# Shaping a minibinder against a DinB-like protein

The target is a DinB-like domain-containing protein from Algisphaera agarilytica.

Target sequence: MADSHAHALLRFKLALTEEQPTIKPYDEAATVGLADSMTGDVEDALLMLEAIHRRWVVLLRGMQATDFARNYIHPEHGQTFTLDQVLADYPWHARHHAGQIIWLREHHGWS

Starting binder sequence: MSEEKRKKTIKAFLKSLEDELIEQGKNFEEKILKNSSPEEAKRYKQRFKKIFSNFKKDTEELIDEL

Modelled complex:
């Protein structure tokens, strides 16, 4: 959970700071297999989650209406996603397996 | 985009994060009770409750400001 939120936050920042950046997909399954996810301290994961949510609130508070039209490019299909679209689709991703359908299903795992 | 659409989009996103946090909290509570001492589990549960409370407060403040 915290890793997927962190990736989404960084992708937003790329779209806010670069013109139509191409994001890098990540292998969520491989990421959750890493030592910090498997054996890491639960308190550290909770602290990270809290910090990420606070950063989301700060970022959203500072975004202007025009910022929501900014976009990023997914490399597999060259499709552009506006930040408005990403936010609107996020509830569906978060509900069942965050980041799986748009970003991961049509890509091999990245190691 | 209109200010009303912006507010609605942000509100929906923050609600989805809240719902996911609630679901993950249930999973964490089950996992920490199984894998932690009673004292550690109590500490982790208190930390999660505080994190959730702070998130909800920050979210409500942002929505009110929109």
């Amino acid at each position: 959970m915290a890793d997927s939120h962190a990736h989404a936050l960084l992708r937003f920042k790329l779209a806010l700071t670069e013109e139509q950046p191409t994001i890098k997909p990540y292998d969520e399954a491989a990421t959750v297999g890493l030592a910090d996810s498997m054996t890491g301290d639960v308190e550290d994961a909770l602290l990270m989650l809290e910090a990420i949510h606070r950063r989301w609130v700060v970022l959203l508070r500072g975004m202007q209406a025009t910022d929501f039209a900014r976009n990023y490019i997914h490399p597999e299909h060259g499709q552009t996603f506006t930040l408005d679209q990403v936010l609107a689709d996020y509830p569906w991703h978060a509900r069942h397996h965050a980041g799986q359908i748009i970003w991961l299903r049509e890509h091999h795992g990245w190691s | 985009m209109s200010e009303e659409k912006r507010k609605k989009t942000i509100k929906a996103f923050l609600k989805s994060l809240e719902d996911e946090l609630i679901e993950q909290g249930k999973n964490f509570e089950e996992k920490i009770l199984k894998n932690s001492s009673p004292e550690e589990a109590k500490r982790y549960k208190q930390r999660f409750k505080k994190i959730f409370s702070n998130f909800k407060k920050d979210t409500e403040e942002l929505i009110d400001e929109l």

All structures and effects of mutations described here are computed predictions, not measurements.

## The middle of the binder's second helix

The first mutant carries F48Y, in the binder's second helix, where the phenylalanine only grazes target L46. It comes out ahead of the starting design in the prediction. The tyrosine rests against target M1, and binder L17 gains contact with target H53, although some contacts farther along the second helix are lost. The added hydroxyl may give the ring a little more reach toward the target's N-terminus. F48Y is carried forward.

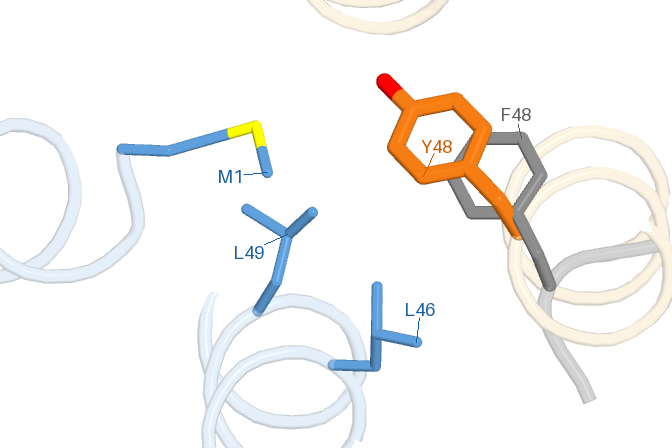
Binder mutation F48Y, with the old side chain in gray, the new one in orange, and target M1, L46 and L49 in blue. Here and below, any dashes link polar atoms that lie close in one sampled model; the text goes by what most predictions agree on, which may be fewer bonds.

Farther along the same helix, D58R replaces an aspartate that lies against target V57. Predicted binding is much stronger than for the best design so far. The arginine forms a salt bridge with target E50, hydrogen bonds to target H53, and lies along target H53, R54 and V57. The binder also shifts, and its R6 takes over from K5 in a salt bridge with target D84. A long, positive side chain probably suits this site because it combines packing with charge pairing, enough to outweigh the nearby positive charge of target R54. D58R is kept alongside F48Y.

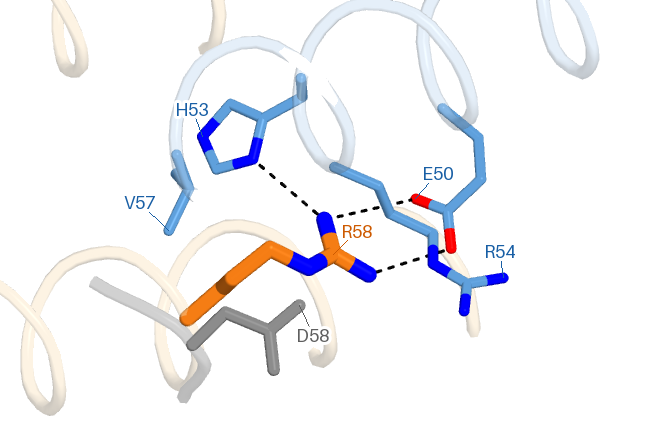
Binder mutation D58R beside target E50, H53, R54 and V57.

## The first helix and the chain ends

L21A shortens a first-helix leucine that lightly brushes target L46 and L49. This mutant is a poorer predicted binder. The alanine makes only glancing contact with target M1, H5, L46 and L49, and the binder moves, its L17 leaving target H53 and its E20 leaving target H5 and L49. The leucine's bulk may help seat the helix even though its direct contacts are slight. L21 stays.

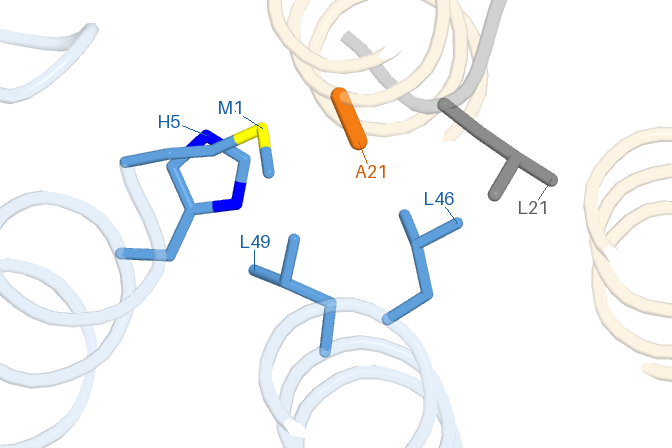
Binder mutation L21A with target M1, H5, L46 and L49.

At the binder's C-terminus, L66I changes a residue that has no lasting contact with the target. Predicted affinity is essentially unchanged. The isoleucine finds no steady partner either, although binder L14 picks up target H53. Exchanging similar side chains outside the interface probably matters little, and the mutant is not adopted.

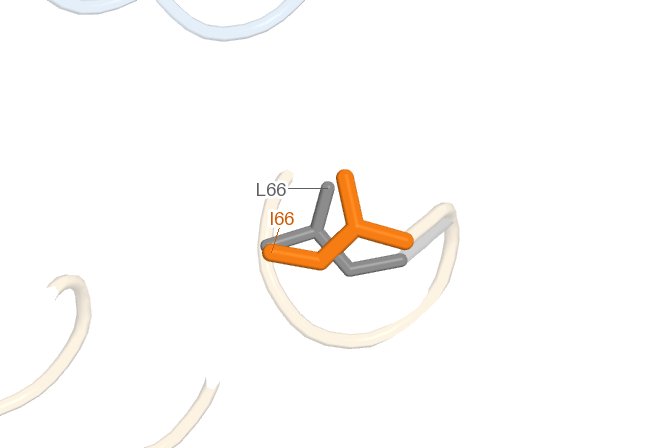
Binder mutation L66I, with no target residue near enough to draw.

L17D puts an aspartate in the first helix, in place of a leucine that sits against target H5 and H53. Predicted affinity falls sharply. The binder can no longer be placed reliably on the target, so no new contacts can be described. A likely cause is the cost of removing water from a charged group at a site that held a hydrophobic side chain. The leucine is retained.

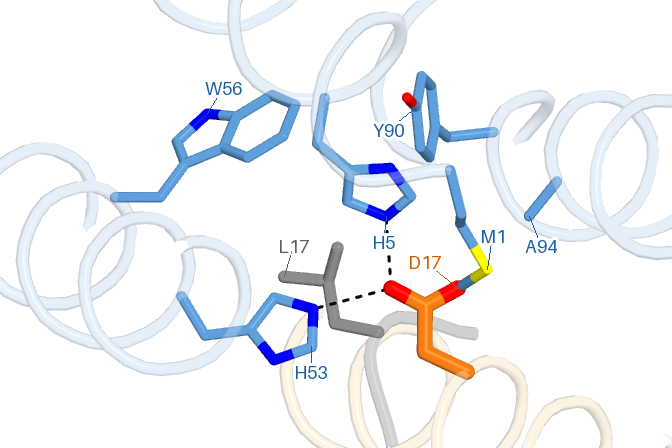
Binder mutation L17D among target M1, H5, H53, W56, Y90 and A94.

One turn along, E20F replaces a glutamate that touches target H5 and L49. The modelled interface deteriorates greatly. The phenylalanine keeps those neighbours and adds target M1 and A98, but packing is lost between binder L14 and target V57, binder L17 and target H5, and binder R58 and target H53. The rigid ring may win its own contacts at the expense of the fit elsewhere, so the mutation is dropped.

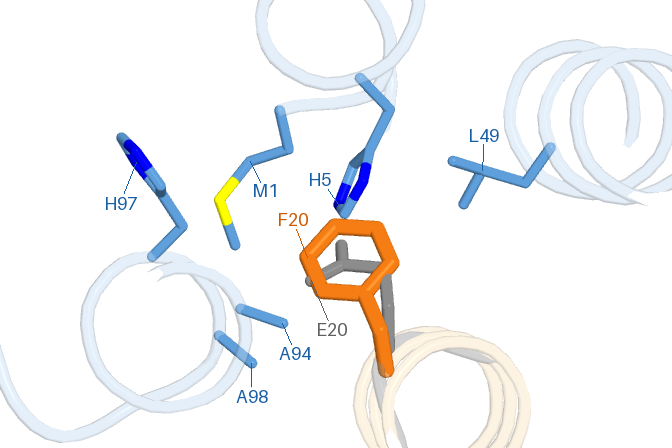
Binder mutation E20F with target M1, H5, L49, A94, H97 and A98.

The next mutant combines K8Q, in the first helix, with L66I; neither original residue touches the target consistently. It comes out far behind in the prediction. The new side chains also lack steady contacts, while binder E20 loses target H5 and L49, and binder N54 loses a hydrogen bond to target E50. Because L66I alone is neutral, suspicion falls on K8Q or on the combination, but the contacts do not explain how it acts. The pair is discarded.

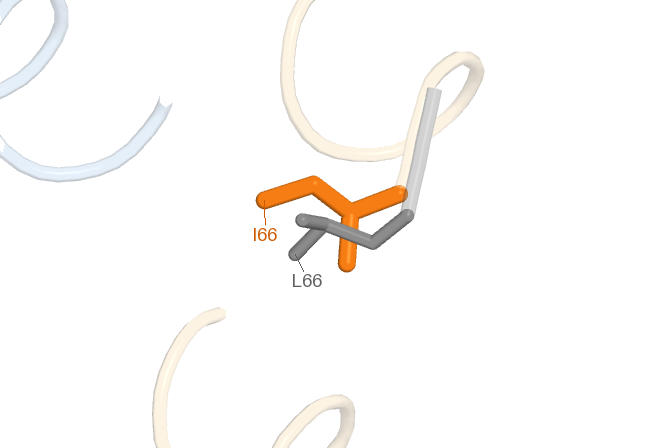
Binder mutation L66I in the double mutant, with no target residue within drawing range.

L17P again replaces the binder leucine that meets target H5 and H53. Predicted binding is much weaker. The proline touches target M1, L49 and H53 from a shifted position, and binder I10 and F13 lose target F68 and L60, respectively. Proline lacks the backbone NH needed for helical hydrogen bonding and probably distorts the helix. Together with L17D, this suggests that the site needs a residue that is both hydrophobic and comfortable in a helix. L17 remains.

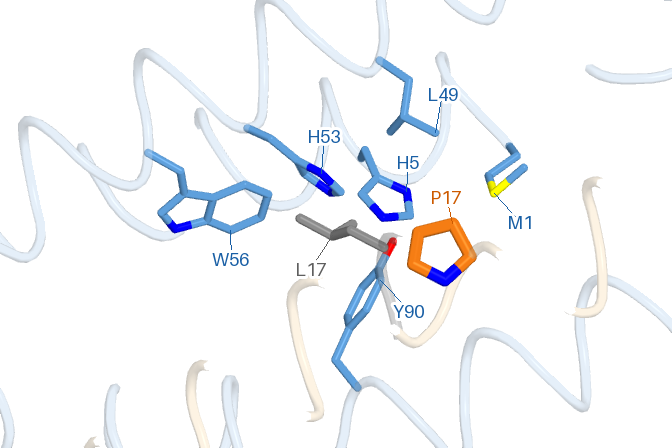
Binder mutation L17P among target M1, H5, L49, H53, W56 and Y90.

Later in the first helix, F28R exchanges a ring that covers target V42, E43 and L46 for an arginine. The result is a far poorer predicted binder, with no dependable placement on the target. Although arginine could in principle pair with target E43, the valine and leucine beside it probably need a nonpolar partner. The best design so far keeps F28.

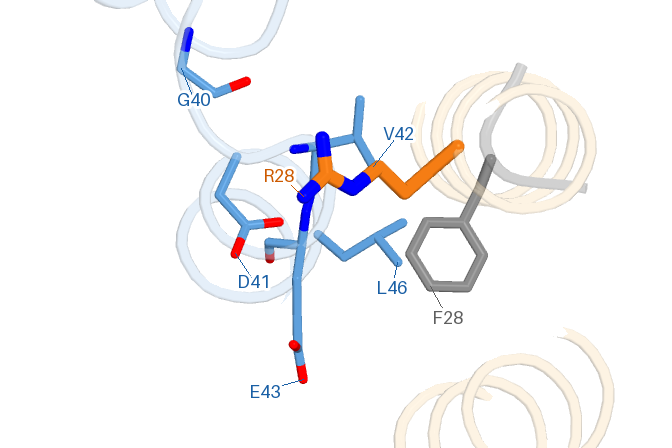
Binder mutation F28R, overlaid on the earlier design's pose, with target G40, D41, V42, E43 and L46.

M1P and E18L are tried together. Binder M1, in the N-terminal loop, leans on target D84, whereas binder E18, in the first helix, has no regular target partner. Predicted affinity falls steeply, and the bound arrangement becomes too uncertain to read. No contacts are available to explain the loss, and this mutant alone cannot show which change causes it. The pair is set aside.

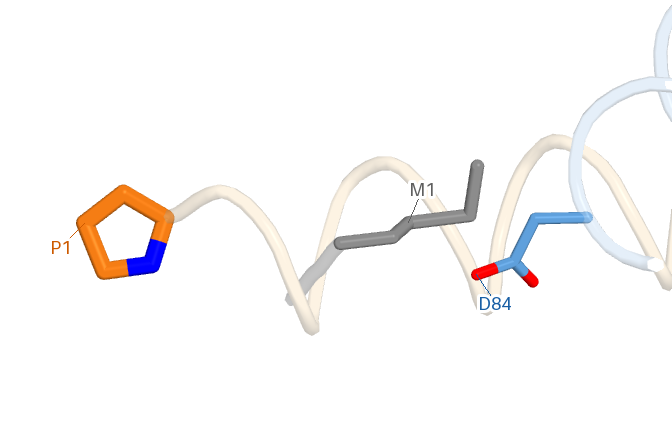
Binder mutation M1P, superimposed on the earlier design's pose, near target D84.

A triple mutant joins L21A with E60T, in the second helix, and L66I. Of the original residues, only L21 reaches the target, skimming its L46 and L49. The modelled interface deteriorates. In a shifted arrangement, binder A21 meets target L49 and binder I66 meets target V57 and R61, but binder F13, L14 and L17 lose target L60, V57 and H53, respectively. The outcome resembles that of L21A alone, so the missing leucine may be enough to account for it. This mutant is not carried forward.

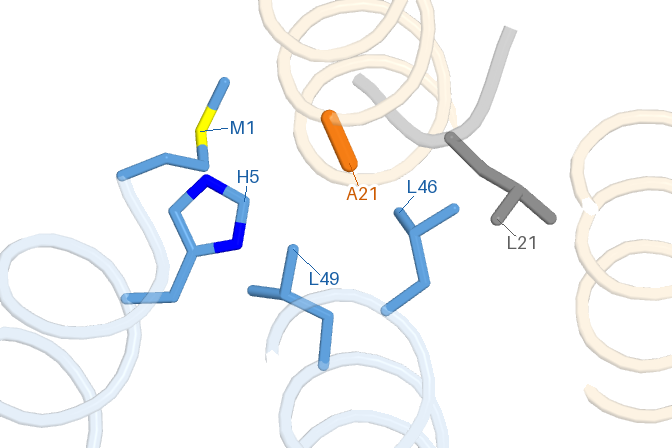
Binder mutation L21A in the triple mutant, with target M1, H5, L46 and L49.

## The surfaces around target E43, P91 and E50

Y44K replaces a second-helix tyrosine that rests on target E43. The mutant comes out about level in the prediction. The lysine only just reaches target D41 and E43 and forms no salt bridge. Loose attraction to these acidic residues may offset the lost packing, or the position may simply contribute little. Y44 is left in place.

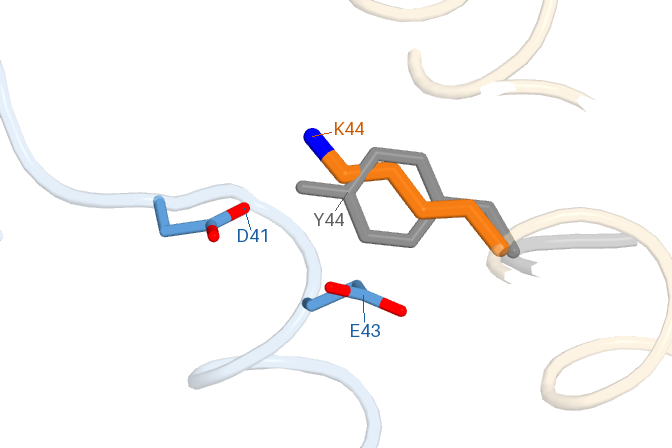
Binder mutation Y44K near target D41 and E43.

T9N, A12D and S16T together alter one face of the first helix. Binder T9 contacts target L87 and A88, while A12 grazes target P91 and S16 sits against it. Predicted affinity rises. Binder N9 and D12 keep much the same contacts as their predecessors, while T16 hydrogen bonds to target H5 and fits against target Y90 and P91. Threonine offers both a hydroxyl and a methyl group, which plausibly suits this partly polar site, but no mutant separates its effect from the others. All three mutations enter the best design so far.

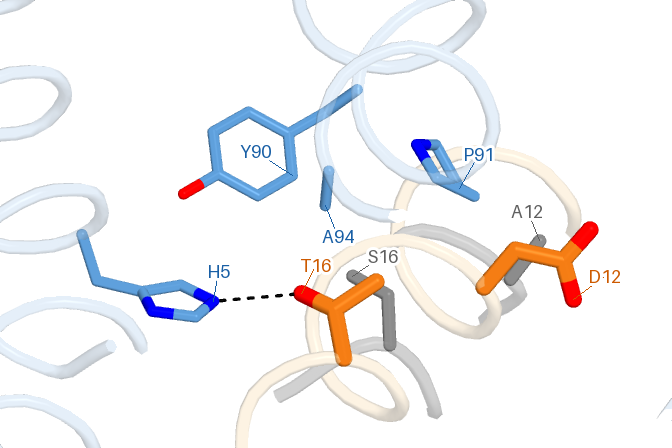
Binder mutations S16T and A12D with target H5, Y90, P91 and A94.

R58N replaces the second-helix arginine that pairs with target E50, hydrogen bonds to target H53 and runs past target R54 and V57. Predicted binding is weaker. The asparagine scarcely reaches target H53, R54 and V57, and both the salt bridge and the hydrogen bond disappear. Since neutral asparagine, like aspartate, trails arginine, the benefit of D58R probably involves length and positive charge as well as any relief from removing an acid. R58 is retained.

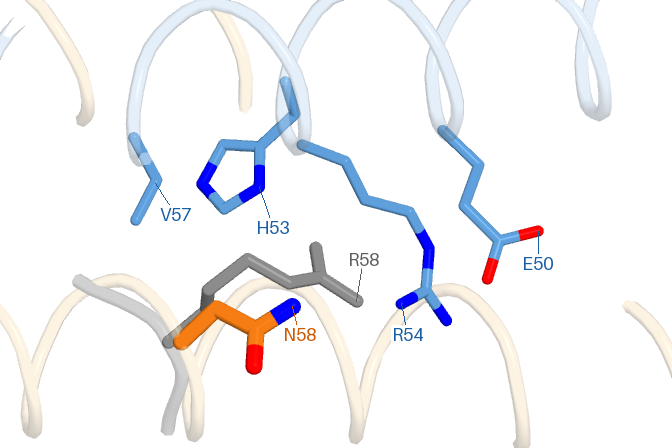
Binder mutation R58N beside target E50, H53, R54 and V57.

## The edges near target D84 and R61

M1P is now paired with L66I, changing both ends of the binder. The methionine touches target D84, and the leucine has no persistent target contact. The modelled interface improves. Binder P1 still lies against target D84 and I66 stays free, while binder Q24 and Y48 gain contact with target A45 and L46, respectively. The local contacts do not explain the gain. L66I alone is neutral in an earlier design, which hints at a role for the proline without isolating it. The result also suggests that E18L contributes to the loss seen when it accompanies M1P. Both M1P and L66I are kept.

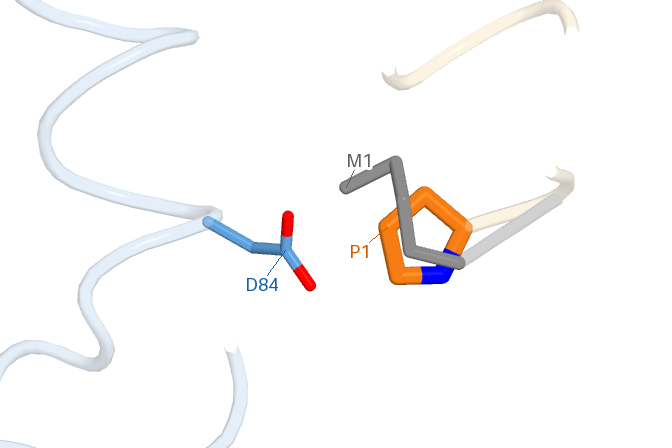
Binder mutation M1P next to target D84.

Near the end of the second helix, E65I replaces a glutamate that lies against target R61 and forms a salt bridge with it. Predicted binding holds about steady. The isoleucine preserves the packing without the charge pair, suggesting that this peripheral salt bridge adds little or that nonpolar contact can stand in for it. E65 stays.

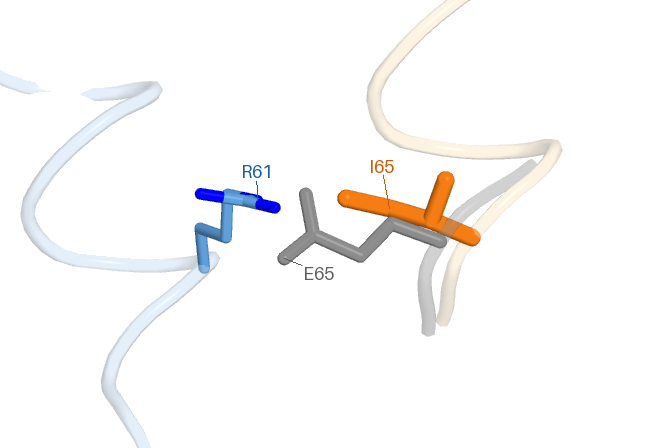
Binder mutation E65I next to target R61.

## The interface as a whole

The best design overall carries M1P, T9N, A12D, S16T, F48Y, D58R and L66I. It is a far better predicted binder than the starting design, and its interface is modelled with confidence.

Final binder sequence: PSEEKRKKNIKDFLKTLEDELIEQGKNFEEKILKNSSPEEAKRYKQRYKKIFSNFKKRTEELIDEI

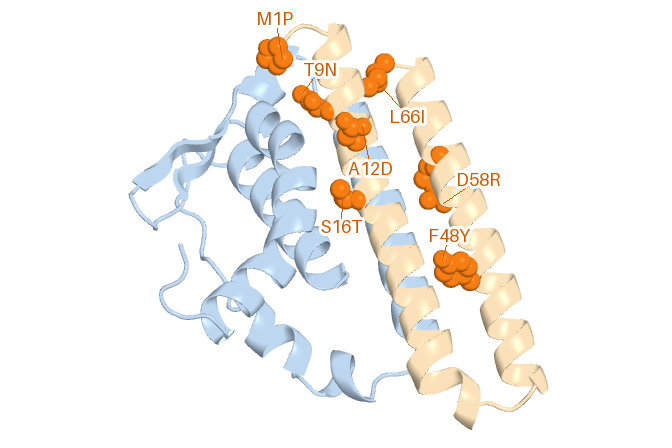
The final complex, with the target in pale blue, the binder in pale orange, and side chains that differ from the start as orange spheres.

The predictions favor a binder whose two helices lay nonpolar side chains along the target's helical surface. On the first helix, they favor leucine at 17 against target H5 and H53, leucine at 21 against target L49, and phenylalanine at 28 against target V42. Binder I10, F13, L14, I51, F55 and L62 extend this packing in the model, although none is tested by mutation.

Among polar contacts, the clearest preference is for a long, positive side chain at binder position 58, where arginine reaches target E50 and H53. Tyrosine is favored over phenylalanine at 48. Binder N9, D12 and T16 are favored as a group, with T16 hydrogen bonding to target H5, and P1 and I66 are favored as a pair. Positions 44 and 65 tolerate the replacements tried.

The changes to avoid, by these predictions, are aspartate or proline at 17, arginine at 28, alanine at 21, a bulky ring at 20 and a short side chain at 58. Binder K8 and E18 also deserve caution: neither has a steady target contact, yet the double mutants that alter them lose much of their predicted affinity.